# Designing a minibinder for Pseudomonas Immunity protein 50

The surface this binder covers on Pseudomonas Immunity protein 50 is made of beta strands and the loops beside them. It offers backbone groups for pairing with other strands, hydrophobic leucines and valines, and a scattering of charged side chains.

The target sequence: MRPLEMSFEGIEKLSIIPDFDFYNLNLVLGLSLQRENMGHAVDTYRVTLEMLYESEQSAFEVVLEFTGVRRLVVPDVCGSFYLSEVEVDDVSADQLEGVKYSLKDYGGTGFEVLAREFSVVSCKQNL

The starting design, a 79-residue minibinder: NPDPPDLSINLWWYRESEDDPRIRVEVESGGRTVVLEGPDDRGDQARFVQEALRALGLESASDLLVRERRNALVIELLN

In silico complex, binder last:
């Protein structure tokens, strides 16, 4: 399916961005890691990313959320936290127990999230 | 084993001016918060996170491994 070949919660929220491509979701404004103590929950970590998507004439703030996080790598970067080649993949065939989604920057920073669940929490246009 | 305490680690990258990139690190646990904020010209977020965890007495938390490796914060969950 174009523009996206995979399904995840909140995919419809990206519809306001024409021809959305994770490759163009580049600037990280904020990152949150939260342990959620649910009393009986087995997987208790959530990662939230606040990011900026820039097109030729518009900028969009996109908030992504991962739950059941098994791995997070945050590179030490100077200045702007810029991811030049972001890919989000369904990696359930890779036989990593409890992991279905991967977000990685292939542009050299080494930023990485491996998680059970992935969603778009919000997408709104900056004017 | 008792449940681990609630933990929130928050990082923001922003600018005070074109030539002044900044980072803010906020770690919260058990109703206590440690904030470290400063210039982001040296890439110090892993050290800021480790310092904040230490100030809260959490550096030995058993289910979260936070380490500095080749100028990166690596967080791996120990199951």
């Amino acid at each position: 399916m174009r523009p996206l070949e995979m399904s995840f919660e909140g995919i419809e929220k990206l519809s306001i961005i024409p021809d959305f491509d994770f490759y163009n979701l580049n600037l990280v404004l904020g990152l949150s890691l939260q342990r959620e103590n649910m009393g009986h929950a087995v997987d208790t970590y959530r990662v939230t990313l606040e990011m900026l998507y820039e097109s030729e004439q518009s900028a969009f703030e996109v908030v992504l959320e991962f739950t059941g996080v098994r791995r997070l790598v945050v590179p030490d970067v100077c200045g702007s936290f810029y991811l030049s080649e972001v890919e989000v993949d369904d990696v359930s065939a890779d036989q990593l127990e409890g992991v279905k989604y991967s977000l990685k920057d292939y542009g050299g920073t080494g930023f990485e999230v491996l998680a059970r669940e992935f969603s778009v929490v919000s997408c709104k246009q900056n004017l | 084993n008792p449940d681990p305490p609630d933990l929130s680690i928050n990082l923001w990258w922003y600018r005070e001016s074109e030539d002044d990139p900044r980072i803010r690190v906020e770690v919260e646990s058990g109703g206590r918060t440690v904030v470290l904020e400063g210039p982001d010209d040296r890439g110090d977020q892993a050290r800021f996170v480790q310092e904040a965890l230490r100030a809260l007495g959490l550096e030995s938390a058993s289910d979260l491994l936070v380490r500095e490796r080749r100028n990166a914060l690596v967080i791996e969950l120990l199951n």

The binder's first strand pairs with the target from Leu29 to Arg35, and its fifth strand pairs with the target from Leu72 to Asp76. Each mutant below makes one substitution in the best design so far and is compared with that design. All structures and outcomes here are computed predictions, untested by experiment.

## The loop around target Gly79

What happens when binder Asp40, in a loop, is changed to Ser?

Result: The mutant is a better predicted binder, and Ser40 is carried forward. The aspartate only grazes target Val77, Cys78 and Gly79, whereas the serine forms a hydrogen bond to the Gly79 backbone. A small, neutral hydroxyl probably fits against this loop more easily than a carboxylate, which is costly to strip of water. Elsewhere, binder Leu77 gains a backbone hydrogen bond with target Arg70, while binder Arg67 comes near the like charge of target Arg71.

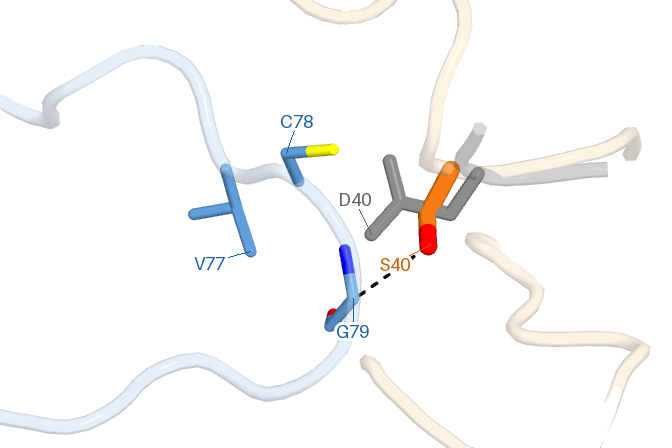
Asp40 to Ser beside target Val77, Cys78 and Gly79, with the old side chain in gray, the new one in orange and target residues in blue. Dashes in these pictures mark polar contacts in a single prediction; the text follows the consensus of the predictions, so the two can differ.

How does Pro21 to Ala, in the binder's second strand, fare?

Result: It ranks about the same, so proline stays. Both side chains rest against target Gly79, which suggests that this contact does not need the proline ring. Binder Pro4 loses contact with target Arg35, and binder Leu77 loses its backbone bond with target Arg70, at no evident cost.

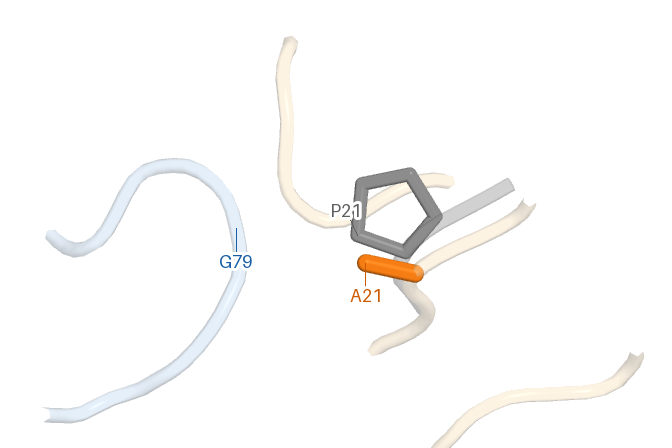
Pro21 to Ala next to target Gly79.

## Along the paired strands

What does Glu76 to Gln do in the binder's fifth strand?

Result: Predicted binding is essentially unchanged, and glutamate is retained. Glu76 lies against target Arg71 and forms a salt bridge with it, while the neutral glutamine only brushes target Arg70 and Arg71. The backbone bond from binder Leu77 to target Arg70 also goes. The salt bridge seems to add little, perhaps because water competes for both charges.

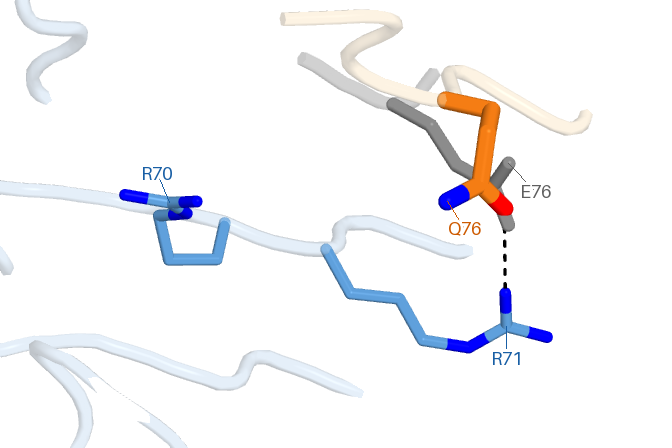
Glu76 to Gln with target Arg70 and Arg71.

And Trp12 to Ser, in the binder's first strand?

Result: This is a poorer predicted binder, so Trp12 remains. Either residue makes only glancing contact with target Leu29 and Gly30, so the contacts do not explain the drop. One possibility is that tryptophan, which favors strands more than serine does, helps hold the binder in shape for pairing.

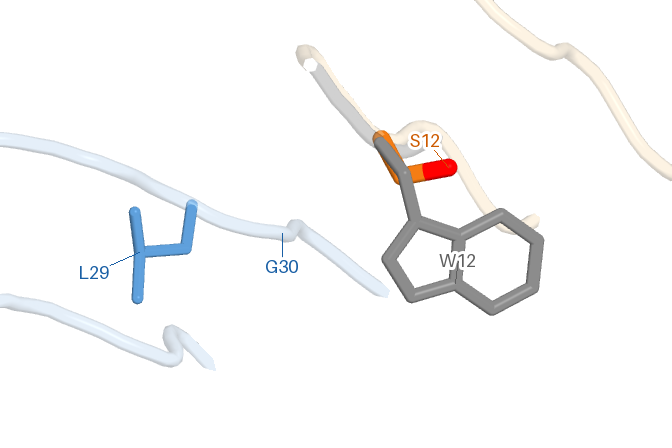
Trp12 to Ser near target Leu29 and Gly30.

## The patch around target Arg35

What follows from changing Asp63 to His in a binder loop?

Result: The ranking holds about level, and Asp63 stays. The aspartate forms a salt bridge with target Arg35 but also sits near the negative target Asp43. Histidine gives up both the attraction and the repulsion, leans on Arg35, and keeps the packing and hydrogen bond with target Tyr45. These changes may roughly cancel. Backbone hydrogen bonds from binder Pro5 and Leu77 disappear too, as does the close approach of binder Arg67 to target Arg71.

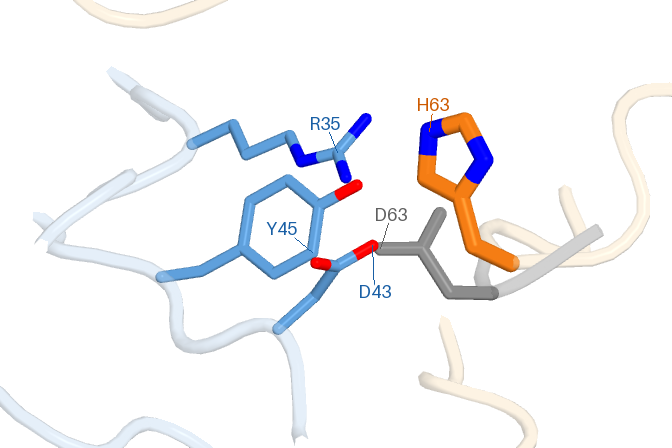
Asp63 to His among target Arg35, Asp43 and Tyr45.

What is the effect of Asp3 to Gln, in the binder's N-terminal loop?

Result: Neither design clearly outranks the other, so Asp3 is kept. Simple contact with target Asn37 becomes a hydrogen bond. Near a chain end, which is often mobile and well hydrated, such a bond may merely replace one to water.

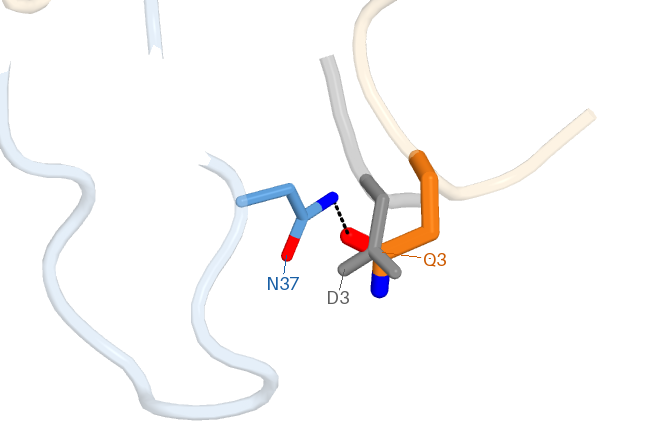
Asp3 to Gln beside target Asn37.

## In and around the target's Asp76 to Ser80 loop

Back in the binder's second strand, how does Pro21 to Arg compare?

Result: It is a comparable predicted binder and is not adopted. Arginine keeps the contact with target Gly79 and adds a hydrogen bond to target Ser80, but binder Arg15 loses its own bond to that serine. This looks like an exchange of partners with little net gain.

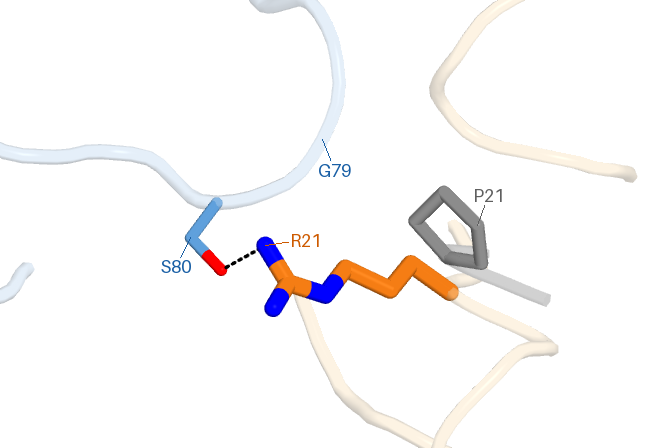
Pro21 to Arg with target Gly79 and Ser80.

What about Ser40 to Tyr in the binder's loop?

Result: The mutant ranks worse, and serine keeps its place. Tyrosine settles against target Val77 and hydrogen bonds to its backbone, giving up the serine's bond to the backbone of target Gly79. The bond between binder Leu77 and target Arg70 is also lost, though earlier mutants tolerate that. Since serine outranks both aspartate and tyrosine, the site seems to suit a short, neutral side chain that can bond to Gly79.

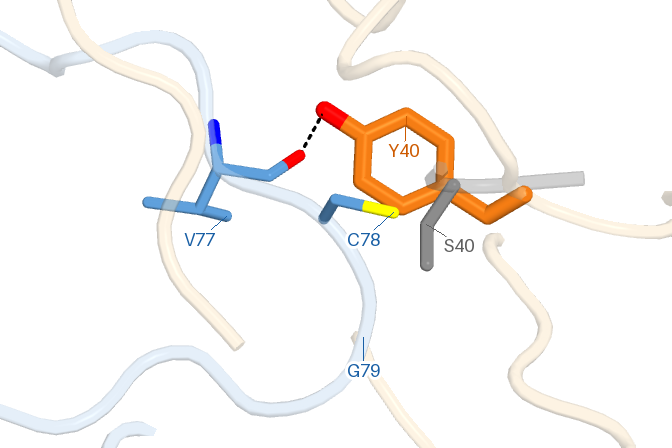
Ser40 to Tyr beside target Val77, Cys78 and Gly79.

How does the design respond to Asp44 to Ala, in the binder's first helix?

Result: It ranks better, and Ala44 joins Ser40 in the best design so far. Neither residue at position 44 has a lasting contact with the target, so the effect is probably indirect. Binder Ser40 gains a backbone-to-backbone bond with target Gly79, and two like-charge pairs separate: binder Arg67 with target Arg71, and binder Glu68 with target Asp76. Binder Pro4 loses touch with target Arg35. Alanine generally favors helices and may steady this region, and removing a negative charge may also help.

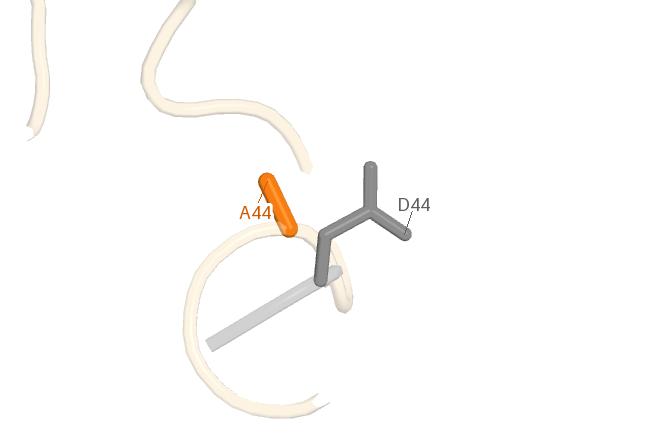
Asp44 to Ala, with no target residue close enough to be drawn.

What comes of reversing a charge in a binder loop, with Arg70 to Asp?

Result: A better predicted binder emerges, and Asp70 is carried forward. Both side chains only skim target Asp76, and charge alone would favor arginine there, so the local contact offers no explanation. The gain may come from adjustments elsewhere. Binder Gln45 now bonds to the backbone of target Val77, the backbone of binder Ala61 bonds to target Arg35, and binder Leu64 meets target Leu33. Binder Ser40 meanwhile loses a bond to target Val77 and its backbone-to-backbone bond with target Gly79, though its side chain still reaches Gly79.

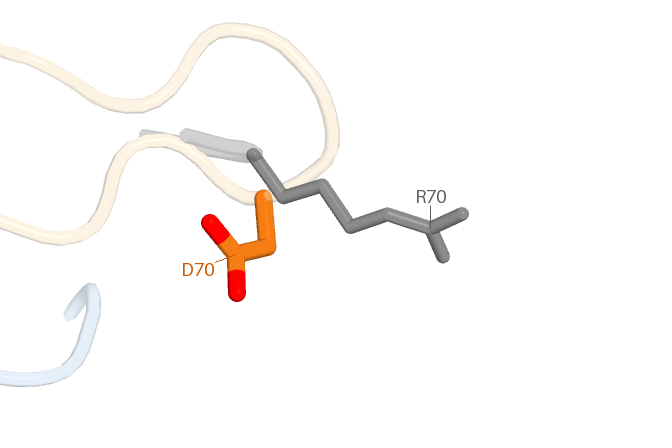
Binder Arg70 to Asp, with no target residue near enough to appear.

Where does Pro21 to Gln, in the binder's second strand, land?

Result: It lands about level with the best design so far, which keeps its proline. Glutamine also sits against target Gly79, while binder Arg15 loses its hydrogen bond to target Ser80. Proline, alanine, arginine and glutamine all make the Gly79 contact, so the position appears tolerant of size and charge.

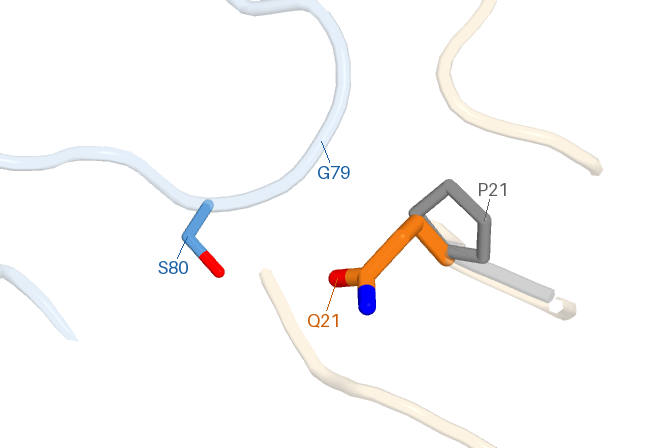
Pro21 to Gln near target Gly79 and Ser80.

## The target strand from Leu31 to Arg35

What does Asn10 to Ser do in the binder's first strand?

Result: The ranking hardly moves, and Asn10 stays. Asparagine hydrogen bonds to target Ser32, while the shorter serine scarcely reaches target Leu31 and Ser32. Binder Trp12 gains contact with target Gly30, so either that compensates or the lost bond is worth little.

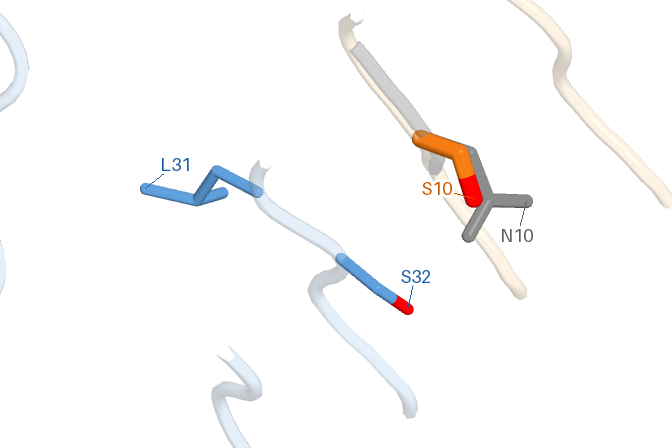
Asn10 to Ser alongside target Leu31 and Ser32.

How does Pro5 to Trp, in the loop leading into that binder strand, turn out?

Result: Predicted binding is much the same, and the substitution is set aside. Proline rests on target Gln34, whereas tryptophan lies against target Arg35 and Asp43. A large aromatic ring probably earns less among these charged side chains than it would in a hydrophobic pocket.

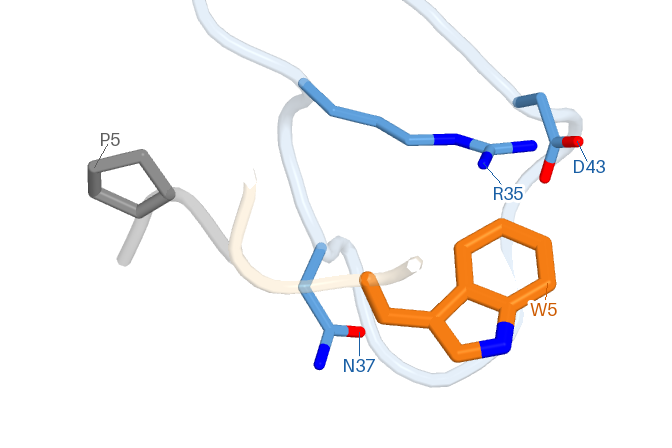
Pro5 to Trp with target Arg35, Asn37 and Asp43, the old binder laid onto the new pose.

What happens with Ile9 to Val, in the binder's first strand?

Result: The two designs rank alike, so isoleucine remains. Valine, one carbon smaller, loses the side-chain contact with target Leu33 but preserves the backbone hydrogen bonding to it. Both residues favor strands, and the pairing may matter more here than the extra carbon.

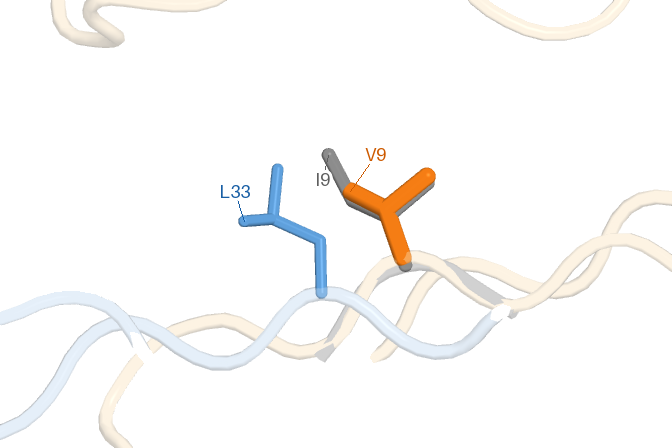
Ile9 to Val next to target Leu33.

And one step back along the same binder strand, Ser8 to Ala?

Result: It is neither a better nor a poorer predicted binder to any clear degree, and Ser8 is retained. Both residues have only slight contact with target Leu33 and Gln34, so the hydroxyl seems to have little role at the interface.

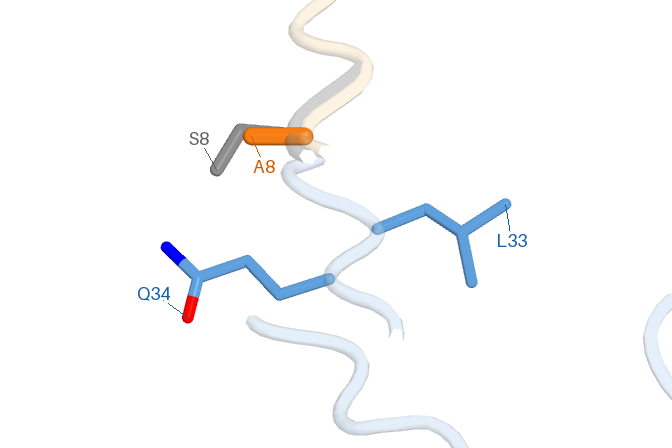
Ser8 to Ala near target Leu33 and Gln34.

## The rim near target Cys78

What is the effect of Asp41 to Asn, in a binder loop?

Result: The mutant ranks about the same, and Asp41 stays. Acid and amide alike sit at the fringe of target Asp76 and Cys78, probably too loosely for the charge to matter. Binder Asp63 is no longer close to target Asp43, with no evident benefit.

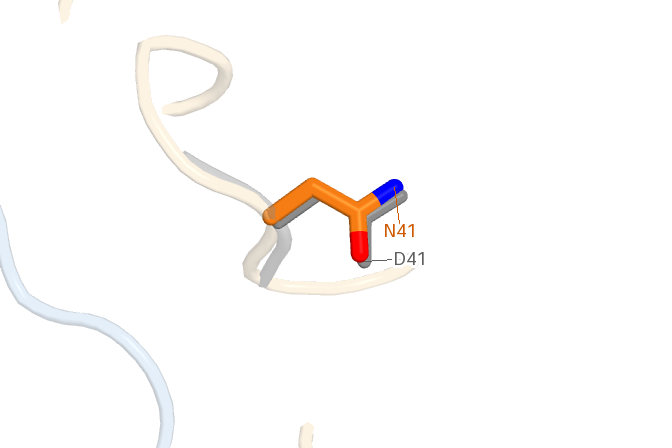
Asp41 to Asn, with no target residue within drawing range.

## What this target wants from a binder

The best design overall combines Asp40 to Ser, Asp44 to Ala and Arg70 to Asp. It ranks far better than the start, and its interface is predicted with confidence.

Its sequence: NPDPPDLSINLWWYRESEDDPRIRVEVESGGRTVVLEGPSDRGAQARFVQEALRALGLESASDLLVRERDNALVIELLN

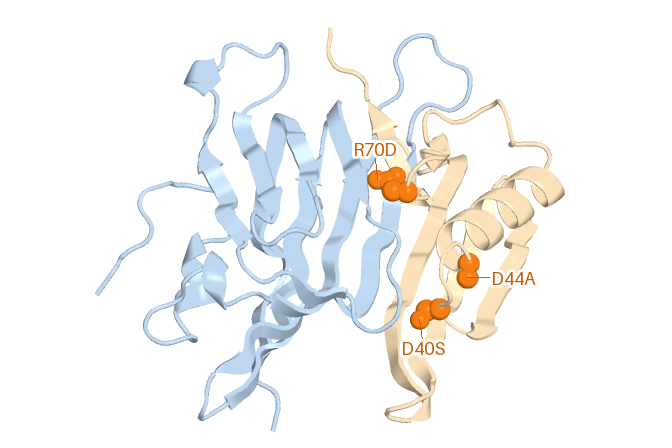
The whole final complex, with the target in pale blue, the binder in pale orange and the side chains that differ from the start as orange spheres.

The predictions favor a binder that pairs with both target strands and backs that pairing with hydrophobic side chains. In the first strand, binder Leu7, Ile9, Leu11 and Trp13 make backbone bonds, and Trp13 nestles among target Val28, Leu31, Val74, Val77 and Phe81. In the fifth, binder Leu73, Val74 and Ile75 cover target Leu72 to Val74. Of these binder positions only Ile9 is varied, and it accepts valine, so their importance is inferred from the modelled structure.

Around that core, the predictions favor a small hydroxyl at binder position 40 to meet the backbone of target Gly79. They also prefer alanine over aspartate at binder position 44, aspartate over arginine at 70 and tryptophan over serine at 12, although these residues have little or no direct contact with the target. Binder positions 3, 5, 8, 10, 21, 41, 63 and 76 tolerate the substitutions tried, even when a hydrogen bond or salt bridge comes or goes.

The predictions argue against aspartate or a bulky tyrosine at binder position 40, and against assuming that a residue such as binder Trp12 is dispensable because it hardly meets the target.